User: The target is FAD assembly factor SdhE from Alphaproteobacteria: MPESRDQRIRRLIYRSAYTGTRETDKLLGAFAREFLPVMDDAELTAYEDMLDYGDPDIWGWTSGQVELPDDINNSALDRLIAWVRSNPAL
The starting antibody Fv, numbered sequentially along its heavy (H:) and light (L:) chains: VH: QVQLQESGPGLVAPSQSLSITCTVSGFSLSSSIVNWVRQPPGKGLEWLGMILPNGRAEYNSALKSRLSISKDNSKSQVFLKMNSLHTDDTARYYCARDNMFVFDYWGQGTTLTVSS VL: DIVLTQSPASLSASVGETVTITCRASGNISWFFAWYQQKQGKSPQLLVYYVSDLADGVPSRFSGSGSGTQYSLKINSLQPEDFGSYYCQHTYETPFTFGGGTKLEIK

The two are predicted to dock like this:
């Protein structure tokens, strides 16, 4: 049976919130709970691809500690970075 | 085939520490979350915390200063430690497997009485 | 913390009646919602998950529904084995809180 959209969203939220470091889980979990339910399939695929970069890289890019490499082109990561910058209380 | 079983001291004096062990079978602690829940006599359920597959723990903030959750994957055991016990900590303590945000299997629970 | 307000706290009903238990959340919890049944002296058992999905072996006379902050468990045509306590729970974010419980007793 193919994974339903709801099953996919639950799996991605779980992976965002509960599989990494405390800091990255808190950040990704908050983002995923807010935005994944309203993403289309292409956006969900971009998000899933983004998670494969791994927590240290995602944290480095979203915190501004590491410059985003030229060969990284991912719309979900761009959205995450923009969201973090617009929410300084994060 | 999935089973969880709690074991603990039963009776403990106030101000002492508690150690409860959850022994699991039929699934791997390296891939599953285990939660701790307690139930005082005649009362409802209170979530205490959880241990993640990677060994990181999360706690109920109301109890965080007194709680420690750890595990040994090779022994299939999860440990709950609670310091500075009060009589209000008297309860039945459960461990439960978390399957994608759902507590699908629970242990039988073990009763802790905190009394002088 | 998200608080779940479960009502009623106790309920008397006869075999064959239909009952509804409600749970109101202090914040939106989407599909991160489950119901547990606990019989006297036993551990809680999963009854309904993801708002409306029945756990394995649960009869179809049980149904869950709800969205946003309002959730319900309906039990059609009560059977003797349905008497006990019921708890709602969310798993939206930690702490994974439970409702206060509903004790369902035979009338």
């Amino acid at each position: 049976m193919p994974e339903s959209r709801d099953q996919r969203i639950r799996r991605l939220i779980y992976r965002s919130a509960y599989t990494g470091t405390r800091e990255t889980d808190k950040l990704l979990g908050a983002f995923a709970r807010e935005f994944l339910p309203v993403m289309d399939d292409a956006e969900l695929t971009a998000y899933e691809d983004m998670l494969d970069y791994g927590d240290p890289d995602i944290w480095g890019w979203t915190s501004g500690q590491v410059e985003l490499p030229d060969d990284i082109n991912n719309s979900a990561l761009d959205r995450l970075i923009a969201w973090v910058r617009s929410n300084p209380a994060l | 085939q999935v089973q969880l079983q709690e074991s603990g001291p039963g009776l403990v004096a106030p101000s002492q520490s508690l150690s409860i062990t959850c022994t699991v079978s039929g699934f791997s602690l390296s891939s599953s979350i285990v939660n701790w829940v307690r139930q005082p006599p005649g009362k409802g359920l209170e979530w205490l915390g959880m241990i993640l597959p990677n060994g990181r723990a999360e706690y109920n903030s109301a109890l965080k200063s007194r709680l420690s959750i750890s595990k040994d994957n090779s022994k299939s055991q999860v440990f709950l430690k609670m310091n500075s016990l009060h009589t209000d900590d008297t309860a039945r303590y459960y461990c439960a497997r978390d399957n994608m945000f759902v507590f699908d299997y629970w242990g039988q629970g073990t009763t802790l009485t905190v009394s002088s | 913390d998200i608080v779940l307000t479960q009502s009623p706290a106790s309920l008397s009903a006869s075999v064959g009646e239909t009952v509804t238990i409600t749970c109101r959340a202090s914040g939106n919890i989407s599909w991160f919602f489950a119901w547990y049944q606990q019989k006297q002296g036993k551990s809680p058992q999963l009854l309904v998950y993801y708002v409306s999905d029945l756990a394995d072996g649960v009869p179809s006379r049980f149904s869950g529904s709800g969205s946003g902050t309002q959730y319900s468990l309906k039990i059609n045509s009560l059977q003797p084995e349905d008497f006990g306590s019921y708890y709602c729970q969310h798993t939206y974010e930690t702490p994974f809180t439970f409702g206060g419980g509903t004790k369902l007793e035979i009338k």

Model: All structures and outcomes here are computed, not measured.

User: In the first step, does H:Met100 to Glu with L:Thr94 to Gly give a stronger or weaker binder than the start?

Model: A stronger one, as predicted, so this becomes the baseline. In CDR-H3, H:Met100 rests against target Arg10, Arg11 and Tyr14; Glu keeps Arg11 and Tyr14, and its negative charge may suit this arginine-rich helix. L:Gly94 grazes target Tyr18, where Thr had no steady contact, and H:Asp98 gains a backbone hydrogen bond to Tyr14. Neither replacement can be credited alone.

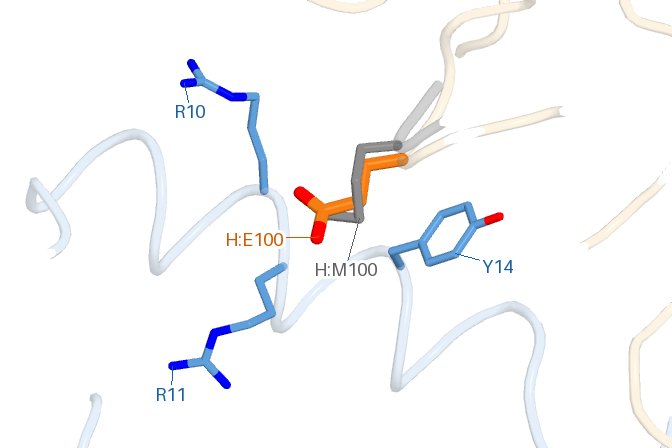
H:Met100 to Glu beside target Arg10, Arg11 and Tyr14, with the old side chain gray, the new one orange and target residues blue. The close-ups each come from a single predicted structure, whose polar contacts are dashed; a bond that most other predictions lack is treated as absent in the text.

User: After L:Val51 to Ala, does the binder attach better?

Model: No, it is predicted to attach less well, so Val stays. Neither residue steadily touches the target from this CDR-L2 position, and L:Trp31 actually gains contact with target Ile9. The contacts leave the decline unexplained.

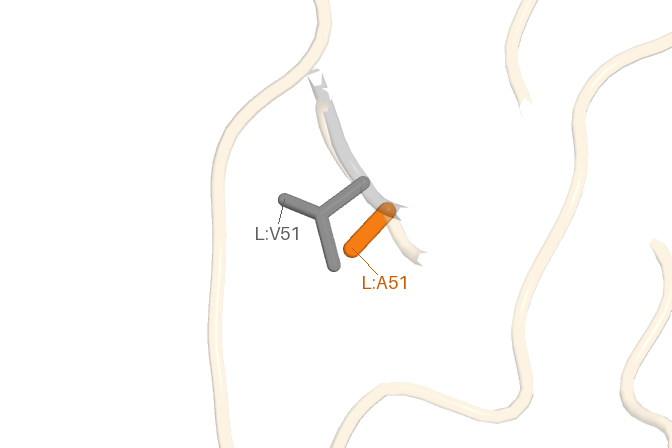
L:Val51 to Ala, with no target residue close enough to draw.

User: How does H:Pro53 to Ala look for binding?

Model: Unremarkable, with predicted binding about unchanged; the baseline stands. This CDR-H2 proline only brushes target Tyr18, and Ala makes no steady contact. H:Asp98 loses its backbone hydrogen bond to target Tyr14, perhaps offset by new packing from H:Arg56 and L:Trp31.

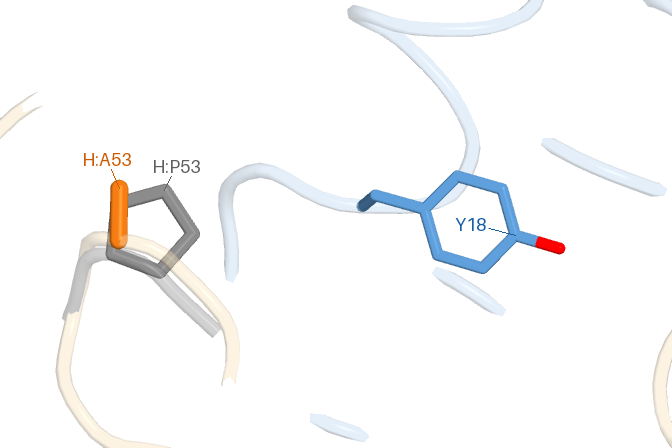
H:Pro53 to Ala near target Tyr18.

User: Verdict on L:Phe96 to Ile?

Model: Beneficial in the prediction, and it joins the baseline. This CDR-L3 position gives up its packing on target Tyr18, while H:Asp98 gains packing on target Tyr14. The smaller side chain may let neighboring loops settle better.

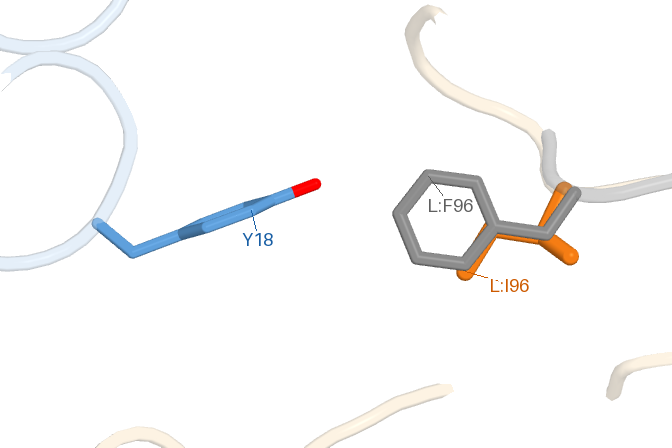
L:Phe96 to Ile near target Tyr18.

User: Is the H:Ile33 to Lys variant stronger or weaker than the baseline?

Model: Far weaker by prediction, and it is dropped. In CDR-H1, Ile lies against target Tyr14 and Tyr18. With Lys, the complex cannot be modelled reliably, plausibly because a charge is costly to bury beside those rings.

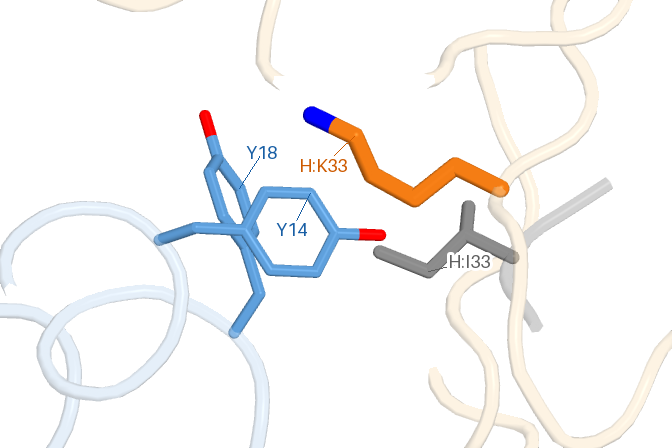
H:Ile33 to Lys beside target Tyr14 and Tyr18.

User: Does attachment improve with H:Asn54 to Tyr plus H:Arg56 to Asn?

Model: No, predicted attachment is much poorer, so neither is kept. Both original CDR-H2 residues hydrogen-bond to the backbone of target Gly20. H:Arg56 also lies along target Thr21 and Arg22 and, despite the like charge of Arg22, forms a salt bridge with Asp25. The variant has no dependable binding orientation, and the blame cannot be divided.

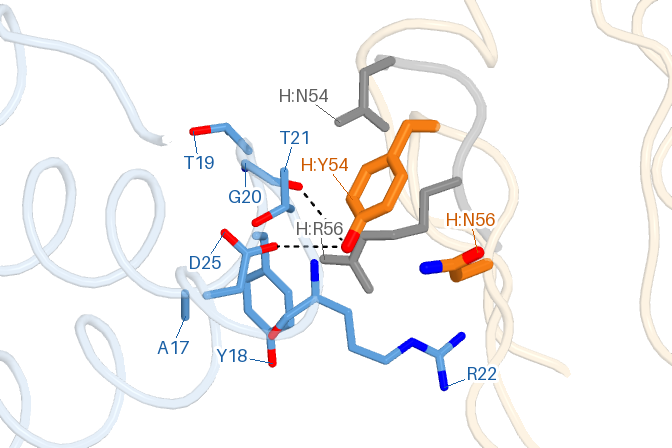
H:Asn54 to Tyr and H:Arg56 to Asn near target Ala17 through Arg22 and Asp25.

User: How do H:Leu52 to Tyr and H:Pro53 to Val look together?

Model: Poor; modelled binding deteriorates sharply, and both are discarded. H:Tyr52 meets target Tyr18 as Leu did, while H:Val53 loses proline's faint touch. H:Ile33 leaves target Tyr14, and H:Arg56 leaves Thr21. Since Ala is tolerated at H:53, added bulk may be the trouble, at either position.

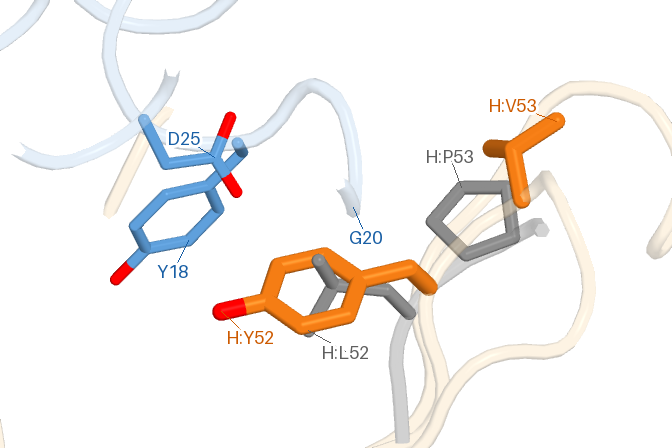
H:Leu52 to Tyr and H:Pro53 to Val near target Tyr18, Gly20 and Asp25.

User: Verdict on H:Arg56 to Ser?

Model: Strongly detrimental in the prediction, so Arg stays. No trustworthy bound arrangement emerges. Ser is uncharged and probably too short to span target Gly20 and Asp25 as Arg does.

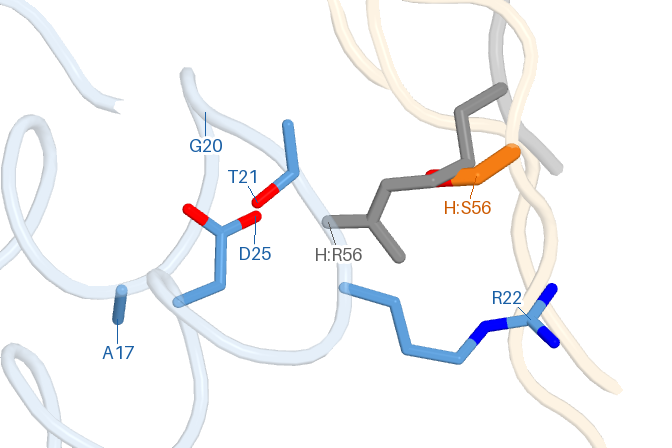
H:Arg56 to Ser near target Ala17, Gly20, Thr21, Arg22 and Asp25.

User: Which describes L:Tyr92 to Asn, stronger or weaker?

Model: Weaker, as computed, and it is not kept. This CDR-L3 position retains its backbone hydrogen bond to target Arg33 but stops packing against it, as does L:Phe32. New contacts with target Ile9 and Arg10 apparently do not compensate. An aromatic face likely suits arginine's flat, charged end.

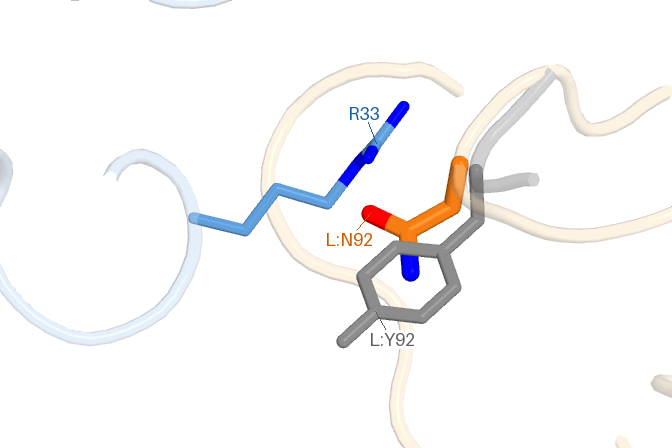
L:Tyr92 to Asn beside target Arg33.

User: Does the binder attach better after H:Ala57 to Gly and H:Asp98 to Asn?

Model: No, it is predicted to attach far less well; the baseline holds. H:Ala57 makes a backbone hydrogen bond to target Arg22, which Gly merely grazes. H:Asn98 keeps the backbone bond to target Tyr14 but loses Asp's further hydrogen bonding and packing there. H:Arg56 also slips off target Thr21. Either replacement could be responsible.

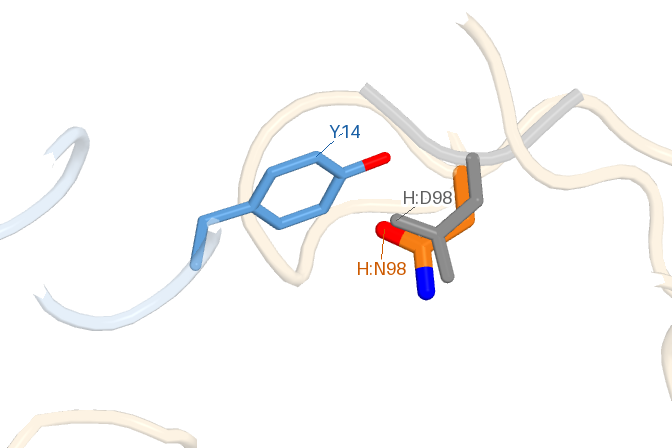
H:Asp98 to Asn beside target Tyr14.

User: How does H:Phe101 to Tyr look?

Model: Poor, with a large predicted loss, so Phe remains. Both rings nestle against target Ile13, Tyr14 and Tyr18, and Tyr adds hydrogen bonds to the Ile13 and Tyr14 backbone. However, H:Asp98 loses its backbone bond to Tyr14, and L:Phe32 leaves target Arg33. Accommodating the hydroxyl may disturb a snug fit.

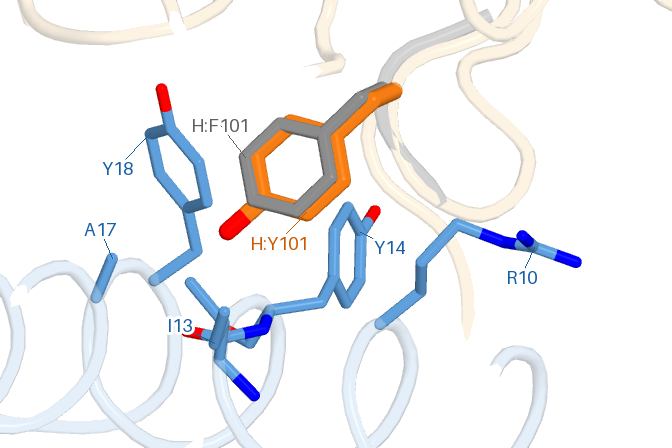
H:Phe101 to Tyr among target Arg10, Ile13, Tyr14, Ala17 and Tyr18.

User: Verdict on H:Arg56 to Leu?

Model: Severely detrimental by prediction, and it is set aside. Again the binder cannot be placed with confidence. Leu offers a nonpolar surface but no side-chain hydrogen bond or salt bridge, suggesting that packing alone is insufficient here.

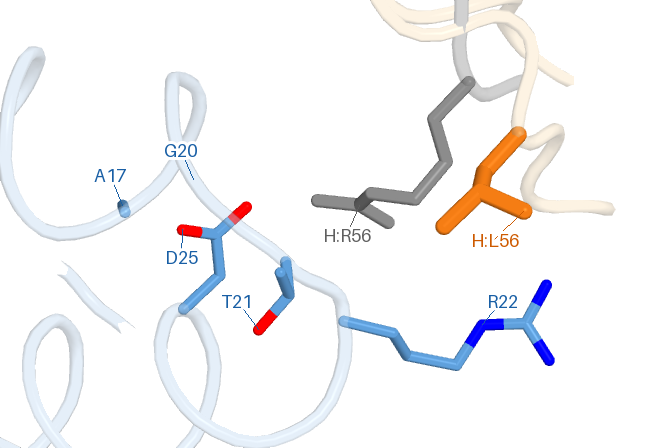
H:Arg56 to Leu near target Ala17, Gly20, Thr21, Arg22 and Asp25.

User: Is the H:Ser32 to Tyr variant stronger or weaker?

Model: Stronger in the prediction, making it the new baseline. Neither side chain holds a steady target contact from this CDR-H1 position, so the contacts do not explain the gain. Tyr might support the loop carrying H:Ile33.

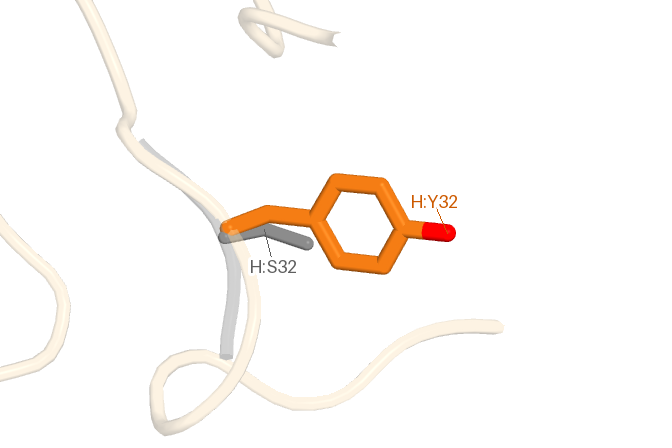
H:Ser32 to Tyr, with no target residue within drawing range.

User: Does H:Asn99 to Glu improve attachment?

Model: No, computed attachment worsens, so Asn stays. Both residues only skim target Tyr14. L:Trp31 gains target Asp6 and Ile9, while L:Phe32 loses Arg33. Another negative charge between H:Asp98 and H:Glu100 may unsettle CDR-H3.

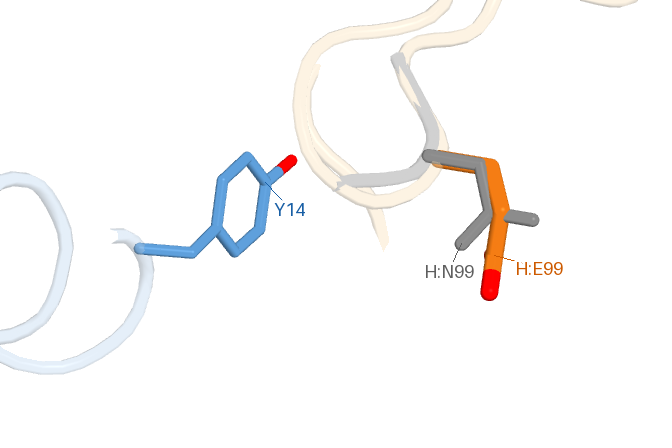
H:Asn99 to Glu near target Tyr14.

User: How does H:Phe103 to Trp look for binding?

Model: Unremarkable; predicted binding is about the same, and the baseline is retained. Neither ring steadily reaches the target from the base of CDR-H3. L:Trp31 gains target Ile9, while backbone bonds to target Arg22 and Arg33 disappear, along with L:Phe32's packing on Arg33. Why these losses cost so little is unclear.

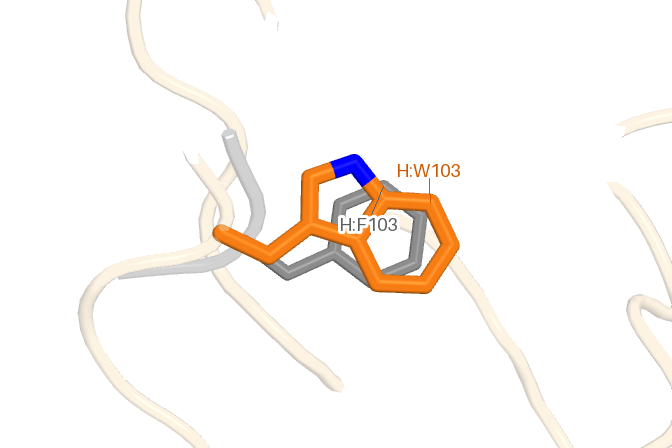
H:Phe103 to Trp, with no target residue near enough to show.

User: Verdict on H:Arg56 to Asp?

Model: Very detrimental, as modelled, so Arg is kept. Asp only brushes target Arg22, losing the Gly20 hydrogen bond, Thr21 packing and Asp25 salt bridge. H:Asn54 also loses a hydrogen bond to the backbone of target Thr19. Pairing with Asp25 seems to matter more than avoiding Arg22's like charge.

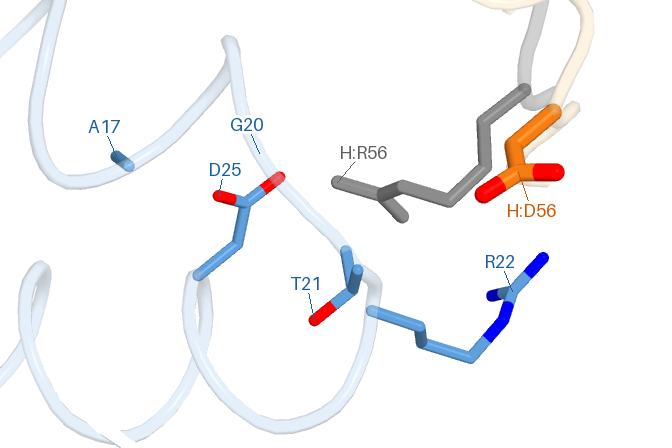
H:Arg56 to Asp near target Ala17, Gly20, Thr21, Arg22 and Asp25.

User: Is the L:Glu93 to Arg variant stronger or weaker?

Model: Weaker by prediction, leaving the baseline unchanged. In CDR-L3, Glu lightly touches target Arg33, whereas Arg has no steady contact. The reversal probably trades mild attraction for repulsion.

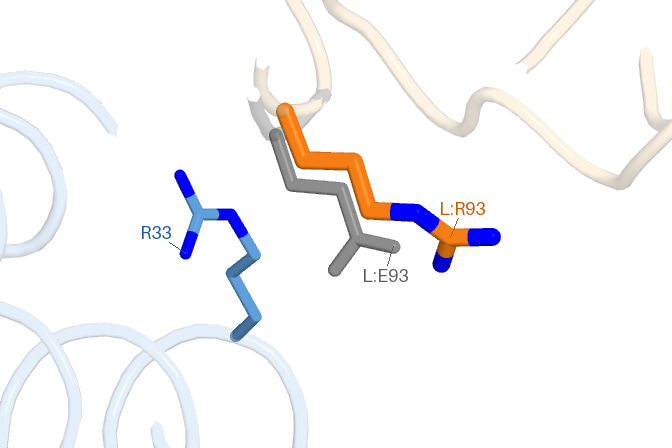
L:Glu93 to Arg near target Arg33.

User: Which design is best overall?

Model: The one combining H:Ser32 to Tyr, H:Met100 to Glu, L:Thr94 to Gly and L:Phe96 to Ile. It is predicted to bind far better than the start, with moderate confidence in its interface.

Its sequence: VH: QVQLQESGPGLVAPSQSLSITCTVSGFSLSSYIVNWVRQPPGKGLEWLGMILPNGRAEYNSALKSRLSISKDNSKSQVFLKMNSLHTDDTARYYCARDNEFVFDYWGQGTTLTVSS VL: DIVLTQSPASLSASVGETVTITCRASGNISWFFAWYQQKQGKSPQLLVYYVSDLADGVPSRFSGSGSGTQYSLKINSLQPEDFGSYYCQHTYEGPITFGGGTKLEIK

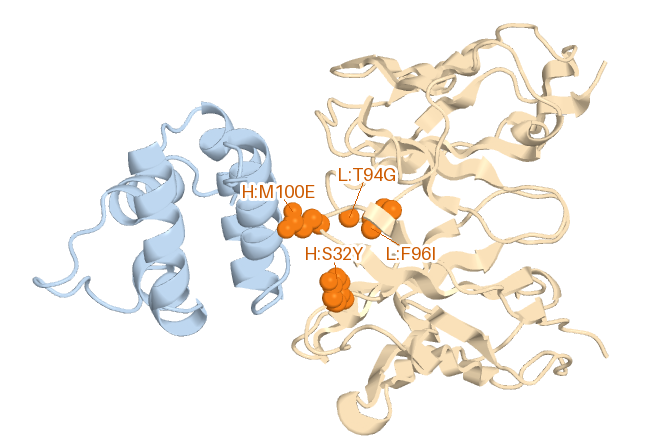
The whole final complex, with the target pale blue, the binder pale orange and side chains that differ from the start as orange spheres.

User: What does this target want from a binder?

Model: The predictions favor nonpolar side chains around target Ile13, Tyr14 and Tyr18, supplied by H:Ile33, H:Met50, H:Leu52 and H:Phe101, with H:Asp98 hydrogen-bonding to Tyr14. Target Thr19 through Asp25 calls for polar partners: H:Asn54, the H:Ala57 backbone, H:Glu58 pairing with Arg22, and especially the long, positive H:Arg56, where every replacement tried fares far worse. Aromatic rings meet target Arg10 through L:Trp31 and L:Tyr50, and Arg33 through L:Phe32 and L:Tyr92.

The predictions disfavor Lys at H:33, a hydroxyl on H:Phe101, enlarging H:52 and H:53 together, Glu at H:99, Ala at L:51, Asn at L:92 and Arg at L:93. They favor preserving the central contacts while tuning nearby positions, as with H:Tyr32 and L:Ile96, which help without steadily touching the target.